Student: The target is a tetracyclin repressor-like C-terminal domain-containing protein from Gammaproteobacteria.

Target sequence: MLTDKLKSSLKNPKLNAWDSVNAYFDEAILNVSNKHRSMGCLLVNSLCESINYDKNMKKVVRGALSSIRKAIVARLKEAQSKGKLRKGVSVEFAADVLMNTLHGLRVNSRDGKNAKQLKELIKHSVNTLKK

Starting minibinder sequence: SESEKVVEEVRESLADIFMFGPDPEELKKHFEKIVQLLSKEANSSLLEKLKKEVKNFDGKEDEIYRILKLIAKILRKLQQ

Structure prediction before any mutation:
């Protein structure tokens, strides 16, 4: 059955802020490390090519990324309000760090990093943002 | 607004598609959900074309691109 990954992780009200972020990234790591990742990976790869000139497709991809970022920002604001965001780190900068890390998962996976190495990168990135 | 809420829900479903690449059966269910969401705020020849493409969806890459292009056009019109 279809699983709504945003709703089961970043937007899951049963998870606290950092647990929701870690859950989403765990799902993303599993995806890029999966031997059977055919349909979604092909689509993402095609859309990341610099020569896909279809304006509507660019907007679709940007809209989807914006939805992920909005969900992350909401959880970072929650973490900040509870004193769980590192002092001196803004919500917007923290969101940029996490989005950068998310974008990098596919490239690092293709460069030969396995799921364990990817988890270490995510753990480090999150630790730089946590209080 | 209700249109902004629908646009955002569609974008969230698209994020799941792009990030997690569901198999053809799961992908069709994602597209059916998007049709339901868009039907709340759109009523156009583009929506009817989208419904037909999703009904006939067979998991082929060219079908995916056509469906996504239709979704994009409908979303653009909802935001005008």

Tutor: All structures and binding effects here are model predictions, not experimental measurements.

Student: What happens with Lys33 to Val in the binder's second helix and Leu68 to Lys in its fourth?

Tutor: The modelled interface deteriorates sharply. Binder Lys33 forms a salt bridge with target Asp4, which valine cannot replace. The new Lys68 still lies against target Met57, but brings a charge to a hydrophobic contact. Either change could be responsible.

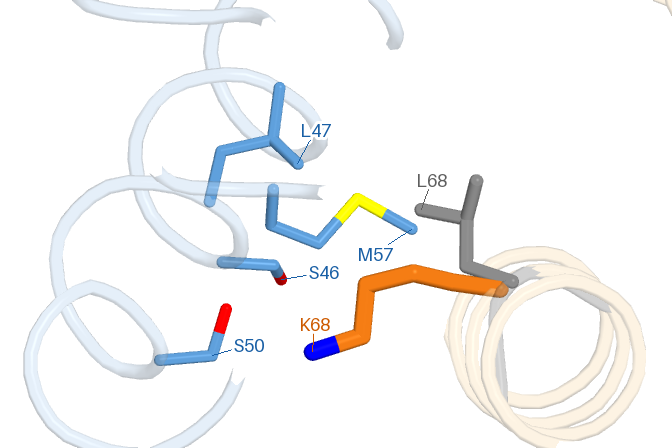
Leu68 to Lys near target Leu47 and Met57, with the old binder laid onto the new pose, the old side chain gray, the new one orange and target residues blue. Throughout, dashed lines are the polar contacts of just the one model drawn; some don't hold up in repeat predictions, and the text doesn't count them.

Student: Back on the starting design, what about Arg11 to Lys, Phe20 to Ile and Glu26 to Ile?

Tutor: This variant is far less likely to bind, by the model, which cannot place it reliably. Binder Arg11 originally meets target Gly63, and Glu26 only grazes the target. Phe20, ending the first helix, nestles among target Lys5, Tyr24, Glu27, Ala28 and Asn31, so losing that broad ring is a plausible cause.

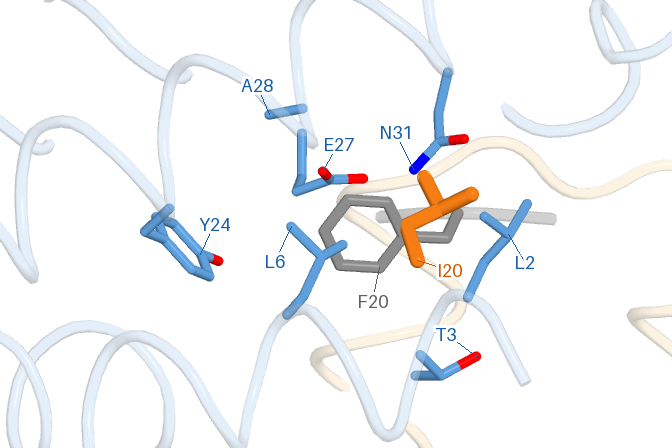
Phe20 to Ile, with target Tyr24, Glu27, Ala28 and Asn31.

Student: And Ala15 to Phe, Met19 to Phe and Glu61 to Ser?

Tutor: They are predicted to be very harmful together. Binder Ala15 sits against target Ala64 and Ile68, and Phe15 additionally reaches Leu65 and Leu102. Phe19 keeps methionine's contact with target Leu102 but loses Ile68, while position 61 stays marginal. Binder Asp16 also loses a backbone hydrogen bond to target Lys5. Two added rings may be too bulky here.

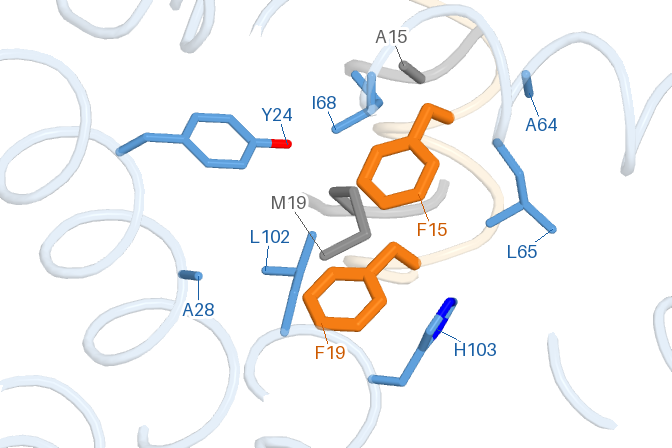
Met19 to Phe and Ala15 to Phe, with target Ala64, Leu65, Ile68 and Leu102.

Student: How do His30 to Tyr and Lys69 to Asn fare?

Tutor: They are predicted to be harmless, with no clear gain. Either ring at binder position 30 rests on target Leu2. Asn69 stays against target Met57 but gives up the salt bridge to Asp54, suggesting that this charge pair is dispensable.

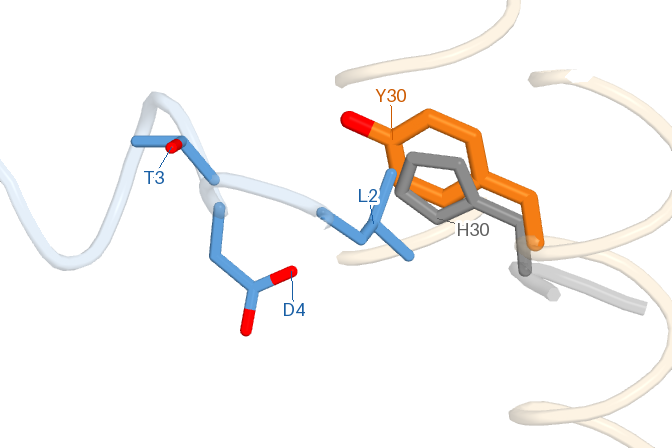
His30 to Tyr, with target Leu2, Thr3 and Asp4.

Student: What about Ile17 to Leu, Gly21 to Ala and Arg76 to Thr?

Tutor: The modelled interface improves, making this the best design so far, and all three changes carry forward. None makes a substantial contact itself. The slight touch at binder position 17 moves from target Leu43 to Leu42, and that at 76 from Asn56 to Lys59, while loop residue Ala21 has no steady partner. Binder Phe18 gains contact with target Leu42, so better seating of that ring may be the benefit.

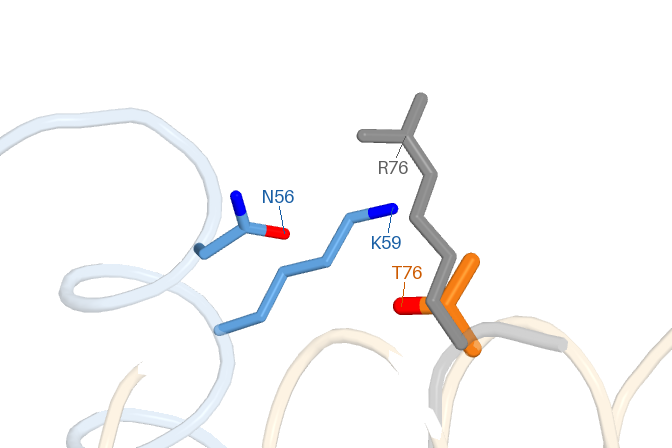
Arg76 to Thr, with target Asn56 and Lys59.

Student: On that design, what do Glu8 to Asp, Glu12 to Lys and Ala72 to Val do?

Tutor: They make it far less likely to bind, by the model, and the binder docks differently. In the first helix, Glu8 loses its hydrogen bond to target Ser67 and salt bridge to Lys70, and Glu12 loses target Leu6 and its salt bridge to Lys11. Shortening one acid and reversing the other's charge could both matter. In the fourth helix, position 72 moves from target Asn56 and Val60 to Asp54 and Met57.

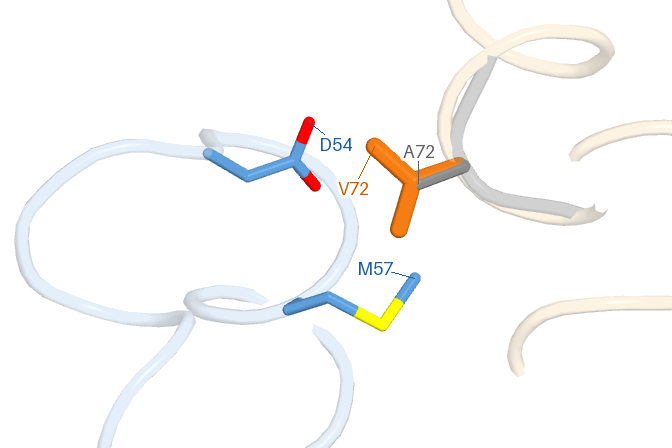
Ala72 to Val near target Asp54 and Met57, with the old binder laid onto the new pose.

Student: Suppose the changes are Glu12 to Asp, Asp16 to Ile and Phe18 to Gln?

Tutor: The set is predicted to be severely harmful, and no dependable binding arrangement emerges. In the best design so far, binder Asp16 hydrogen-bonds to the backbone of target Lys5 and Leu6, which an isoleucine side chain cannot do. Phe18 lies among target Leu42, Leu43, Val60, Val61 and Ala64, a greasy pocket ill suited to glutamine. Asp12 keeps the charge but shortens its reach.

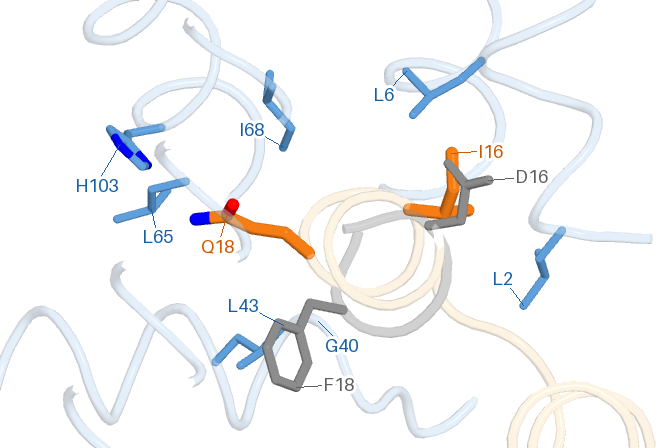
Phe18 to Gln and Asp16 to Ile, with target Leu6, Gly40 and Leu43.

Student: What about Leu17 to Phe, Phe18 to Met and Leu68 to Glu?

Tutor: The modelled interface deteriorates greatly. Binder Met18 retains only target Leu42 from the pocket, and Phe17 merely brushes Gly40. Glu68 puts a charge against target Met57, while binder Leu14 loses Val60 and Tyr65 loses Met57. Being hydrophobic may not suffice at 18, though the other changes cloud that inference.

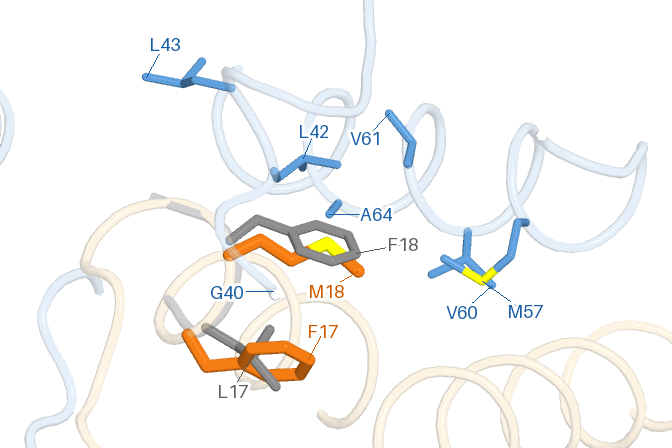
Phe18 to Met and Leu17 to Phe, with target Gly40, Leu42, Leu43 and Val60.

Student: And Leu17 to Glu, Phe20 to Arg and Lys29 to Arg?

Tutor: By the model, this variant is much less likely to bind. Binder Arg20 makes only glancing contacts where the ring sat snugly, and Arg29 loses target Leu2. Glu17 lies against hydrophobic target Leu43. The binder shifts, and Phe18 leaves target Val60 and Val61, a disruption that new contacts elsewhere apparently cannot offset.

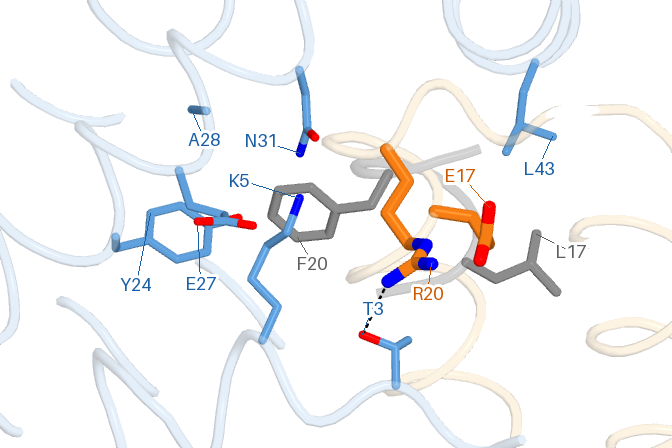
Phe20 to Arg and Leu17 to Glu, with target Lys5, Tyr24, Asn31 and Leu43.

Student: What comes of Glu8 to Lys, Glu12 to Arg and Glu26 to Arg?

Tutor: These reversals are predicted to be very harmful. The three binder glutamates pair with target Lys70, Lys11 and Arg37 respectively, and no replacement finds a steady partner. The binder slides, taking Ala15 off target Ala64 and Ile68. Repulsion from those positive target residues is a likely contributor.

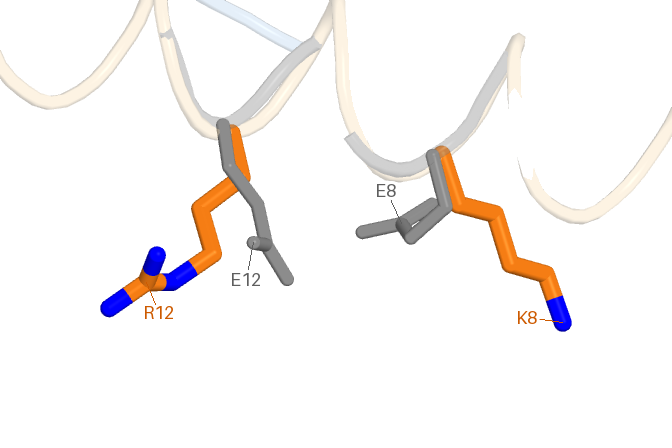
Glu12 to Arg and Glu8 to Lys, with the old binder laid onto the new pose and no target residue near enough to draw.

Student: How about Glu8 to Val, Leu17 to Glu and Glu26 to Gly?

Tutor: The modelled interface deteriorates, though less drastically. The salt bridges to target Lys70 and Arg37 disappear, as does the hydrogen bond to Ser67. Binder Glu17 has no lasting contact, while Phe18 loses target Leu42 and Leu14 loses Val60. Both polar and hydrophobic losses may count.

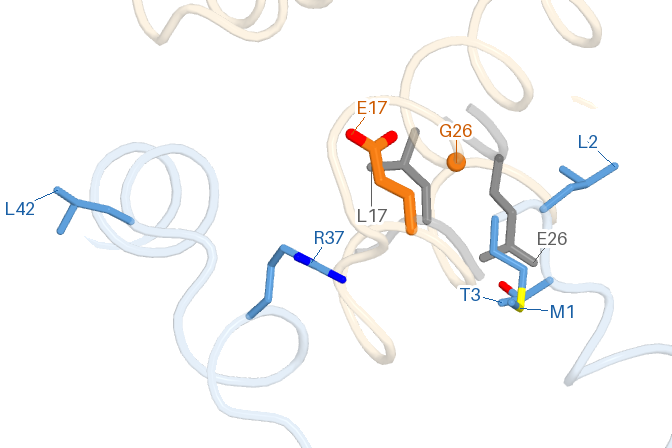
Glu26 to Gly and Leu17 to Glu, with target Met1, Arg37 and Leu42.

Student: What do His30 to Tyr, Ser44 to Asp and Lys73 to Glu do?

Tutor: They are predicted to be harmless, leaving the best design so far in place. Binder Tyr30 again preserves the contact with target Leu2. Loop position 44 stays off the interface and position 73 only skims target Asn56, which probably explains why their charges can change.

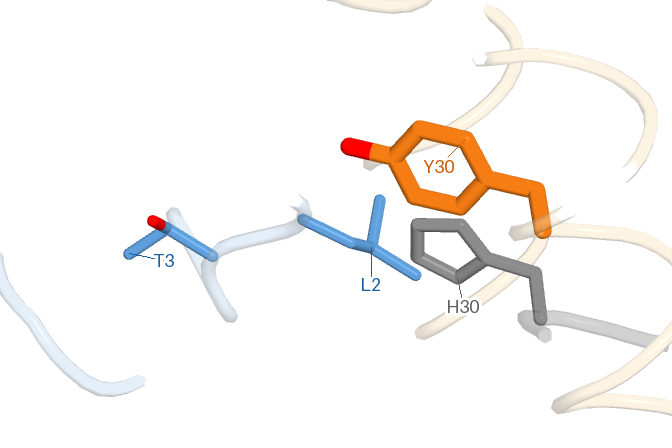
His30 to Tyr, with target Leu2 and Thr3.

Student: And Glu12 to Arg, Leu68 to Met and Ala72 to Val?

Tutor: The variant is far less likely to bind, by the model, and adopts another orientation. Binder Arg12 loses target Leu6 and Lys11, Met68 loses Met57, and Val72 just grazes Asp54. Both variants carrying Val72 dock differently, but both also put a positive charge at 12, so valine's role is uncertain.

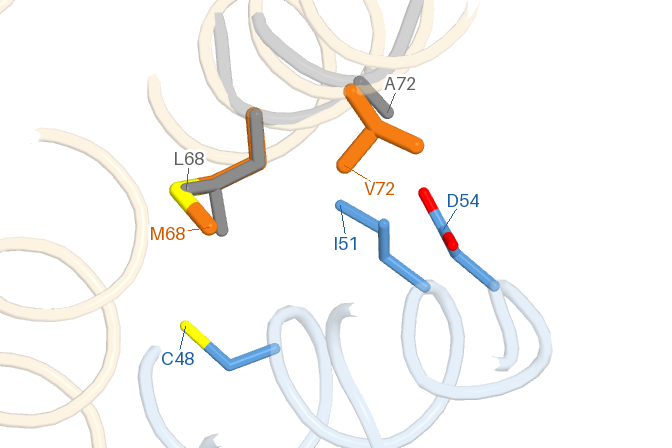
Leu68 to Met and Ala72 to Val near target Cys48, Ile51 and Asp54, with the old binder laid onto the new pose.

Student: What happens with Glu12 to Tyr, Phe18 to Gly and Glu26 to Gln?

Tutor: The modelled interface deteriorates badly. Binder Tyr12 still meets target Leu6 and hydrogen-bonds to Lys11, but cannot form a salt bridge, and Gln26 loses target Arg37. Gly18 has no side chain to fill the hydrophobic pocket and may also loosen its helix.

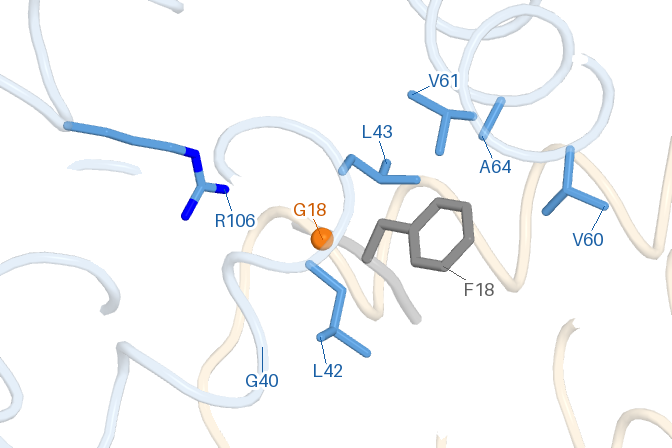
Phe18 to Gly, with target Leu42, Leu43, Val60, Val61 and Ala64.

Student: What about Arg11 to Asn and Lys29 to Gln?

Tutor: The pair is predicted to be helpful, and both join the best design so far. Binder Asn11 keeps the contact with target Gly63 without placing a positive charge near Lys70. Gln29 stays against target Leu2 and adds a hydrogen bond to its backbone. Binder Glu12 also gains a backbone hydrogen bond with target Ser67. Less repulsion and extra hydrogen bonding could each contribute.

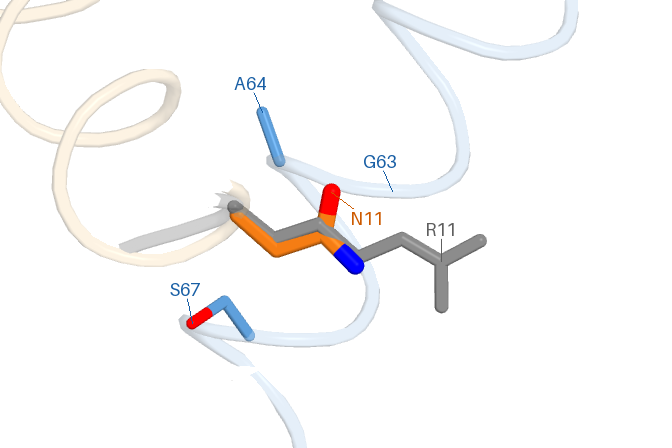
Arg11 to Asn, with target Gly63, Ala64 and Ser67.

Student: From there, how do Leu27 to Glu, Lys69 to Ser and Ala72 to Gly fare?

Tutor: The modelled interface improves, and all three are kept. Binder Leu27, in the second helix, hardly reaches target Met39, whereas Glu27 lies against it and forms a salt bridge with Arg37. Binder Pro24 and the Gly59 backbone also engage that arginine. Ser69 replaces the salt bridge to target Asp54 with a hydrogen bond. Gly72 touches the target only lightly, but binder Ile71 now reaches target Val60, perhaps because smaller side chains let the helix approach.

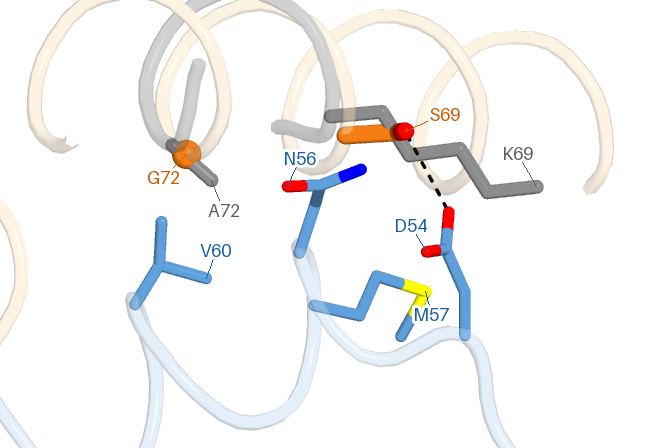
Lys69 to Ser and Ala72 to Gly, with target Asp54, Asn56, Met57 and Val60.

Student: And Glu12 to Arg with Phe18 to Ala on that design?

Tutor: They are predicted to be highly harmful. Binder Arg12 faces target Lys11 with a like charge where there was a salt bridge. Phe18 by now spans target Met39, Leu42, Leu43, Val60, Val61 and Ala64, but alanine retains only Leu43. Repulsion and an emptied pocket probably both contribute.

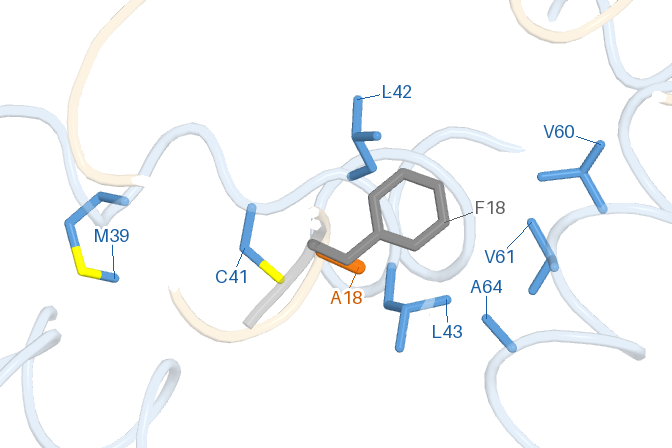
Phe18 to Ala, with target Met39, Leu42, Leu43, Val60, Val61 and Ala64.

Student: Which design is best overall?

Tutor: The one combining Arg11 to Asn, Ile17 to Leu, Gly21 to Ala, Leu27 to Glu, Lys29 to Gln, Lys69 to Ser, Ala72 to Gly and Arg76 to Thr. By the model, it is far more likely to bind than the starting design, and its interface is confidently predicted.

Final sequence: SESEKVVEEVNESLADLFMFAPDPEEEKQHFEKIVQLLSKEANSSLLEKLKKEVKNFDGKEDEIYRILSLIGKILTKLQQ

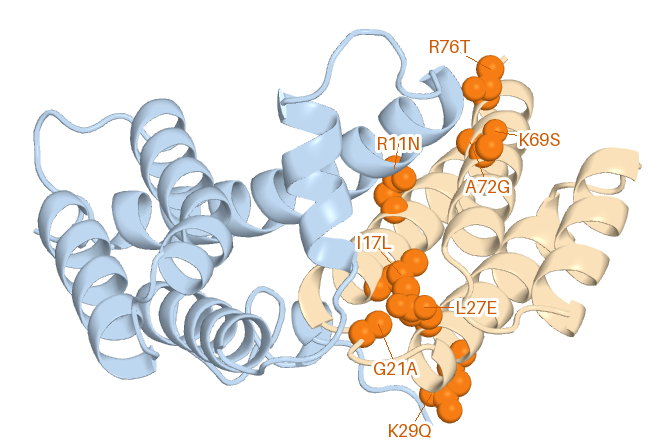
The final complex, with the target pale blue, the binder pale orange and side chains differing from the start as orange spheres.

Student: What does this target want from a binder?

Tutor: The changes all come in groups, so single-position preferences are inferences. The predictions favor a hydrophobic core on the binder's first helix: Phe18 in the pocket around target Leu43 and Val60, Phe20 against Tyr24 and Ala28, and small Ala15 with flexible Met19 by Ile68. Leucine suits binder position 17, and also 68, against target Met57.

Around that core, they favor binder Glu8 toward target Lys70, Glu12 toward Lys11, acids at 26 and 27 near Arg37, and Asp16 bonding to the target backbone. Neutral polar side chains suit binder positions 11 and 29, small ones suit 69 and 72, and 30 accepts histidine or tyrosine.

The predictions argue against replacing either phenylalanine, adding rings at 15 and 19 together, charging 17 or 68, and turning the binder's acids positive where they face the target's lysines and arginine.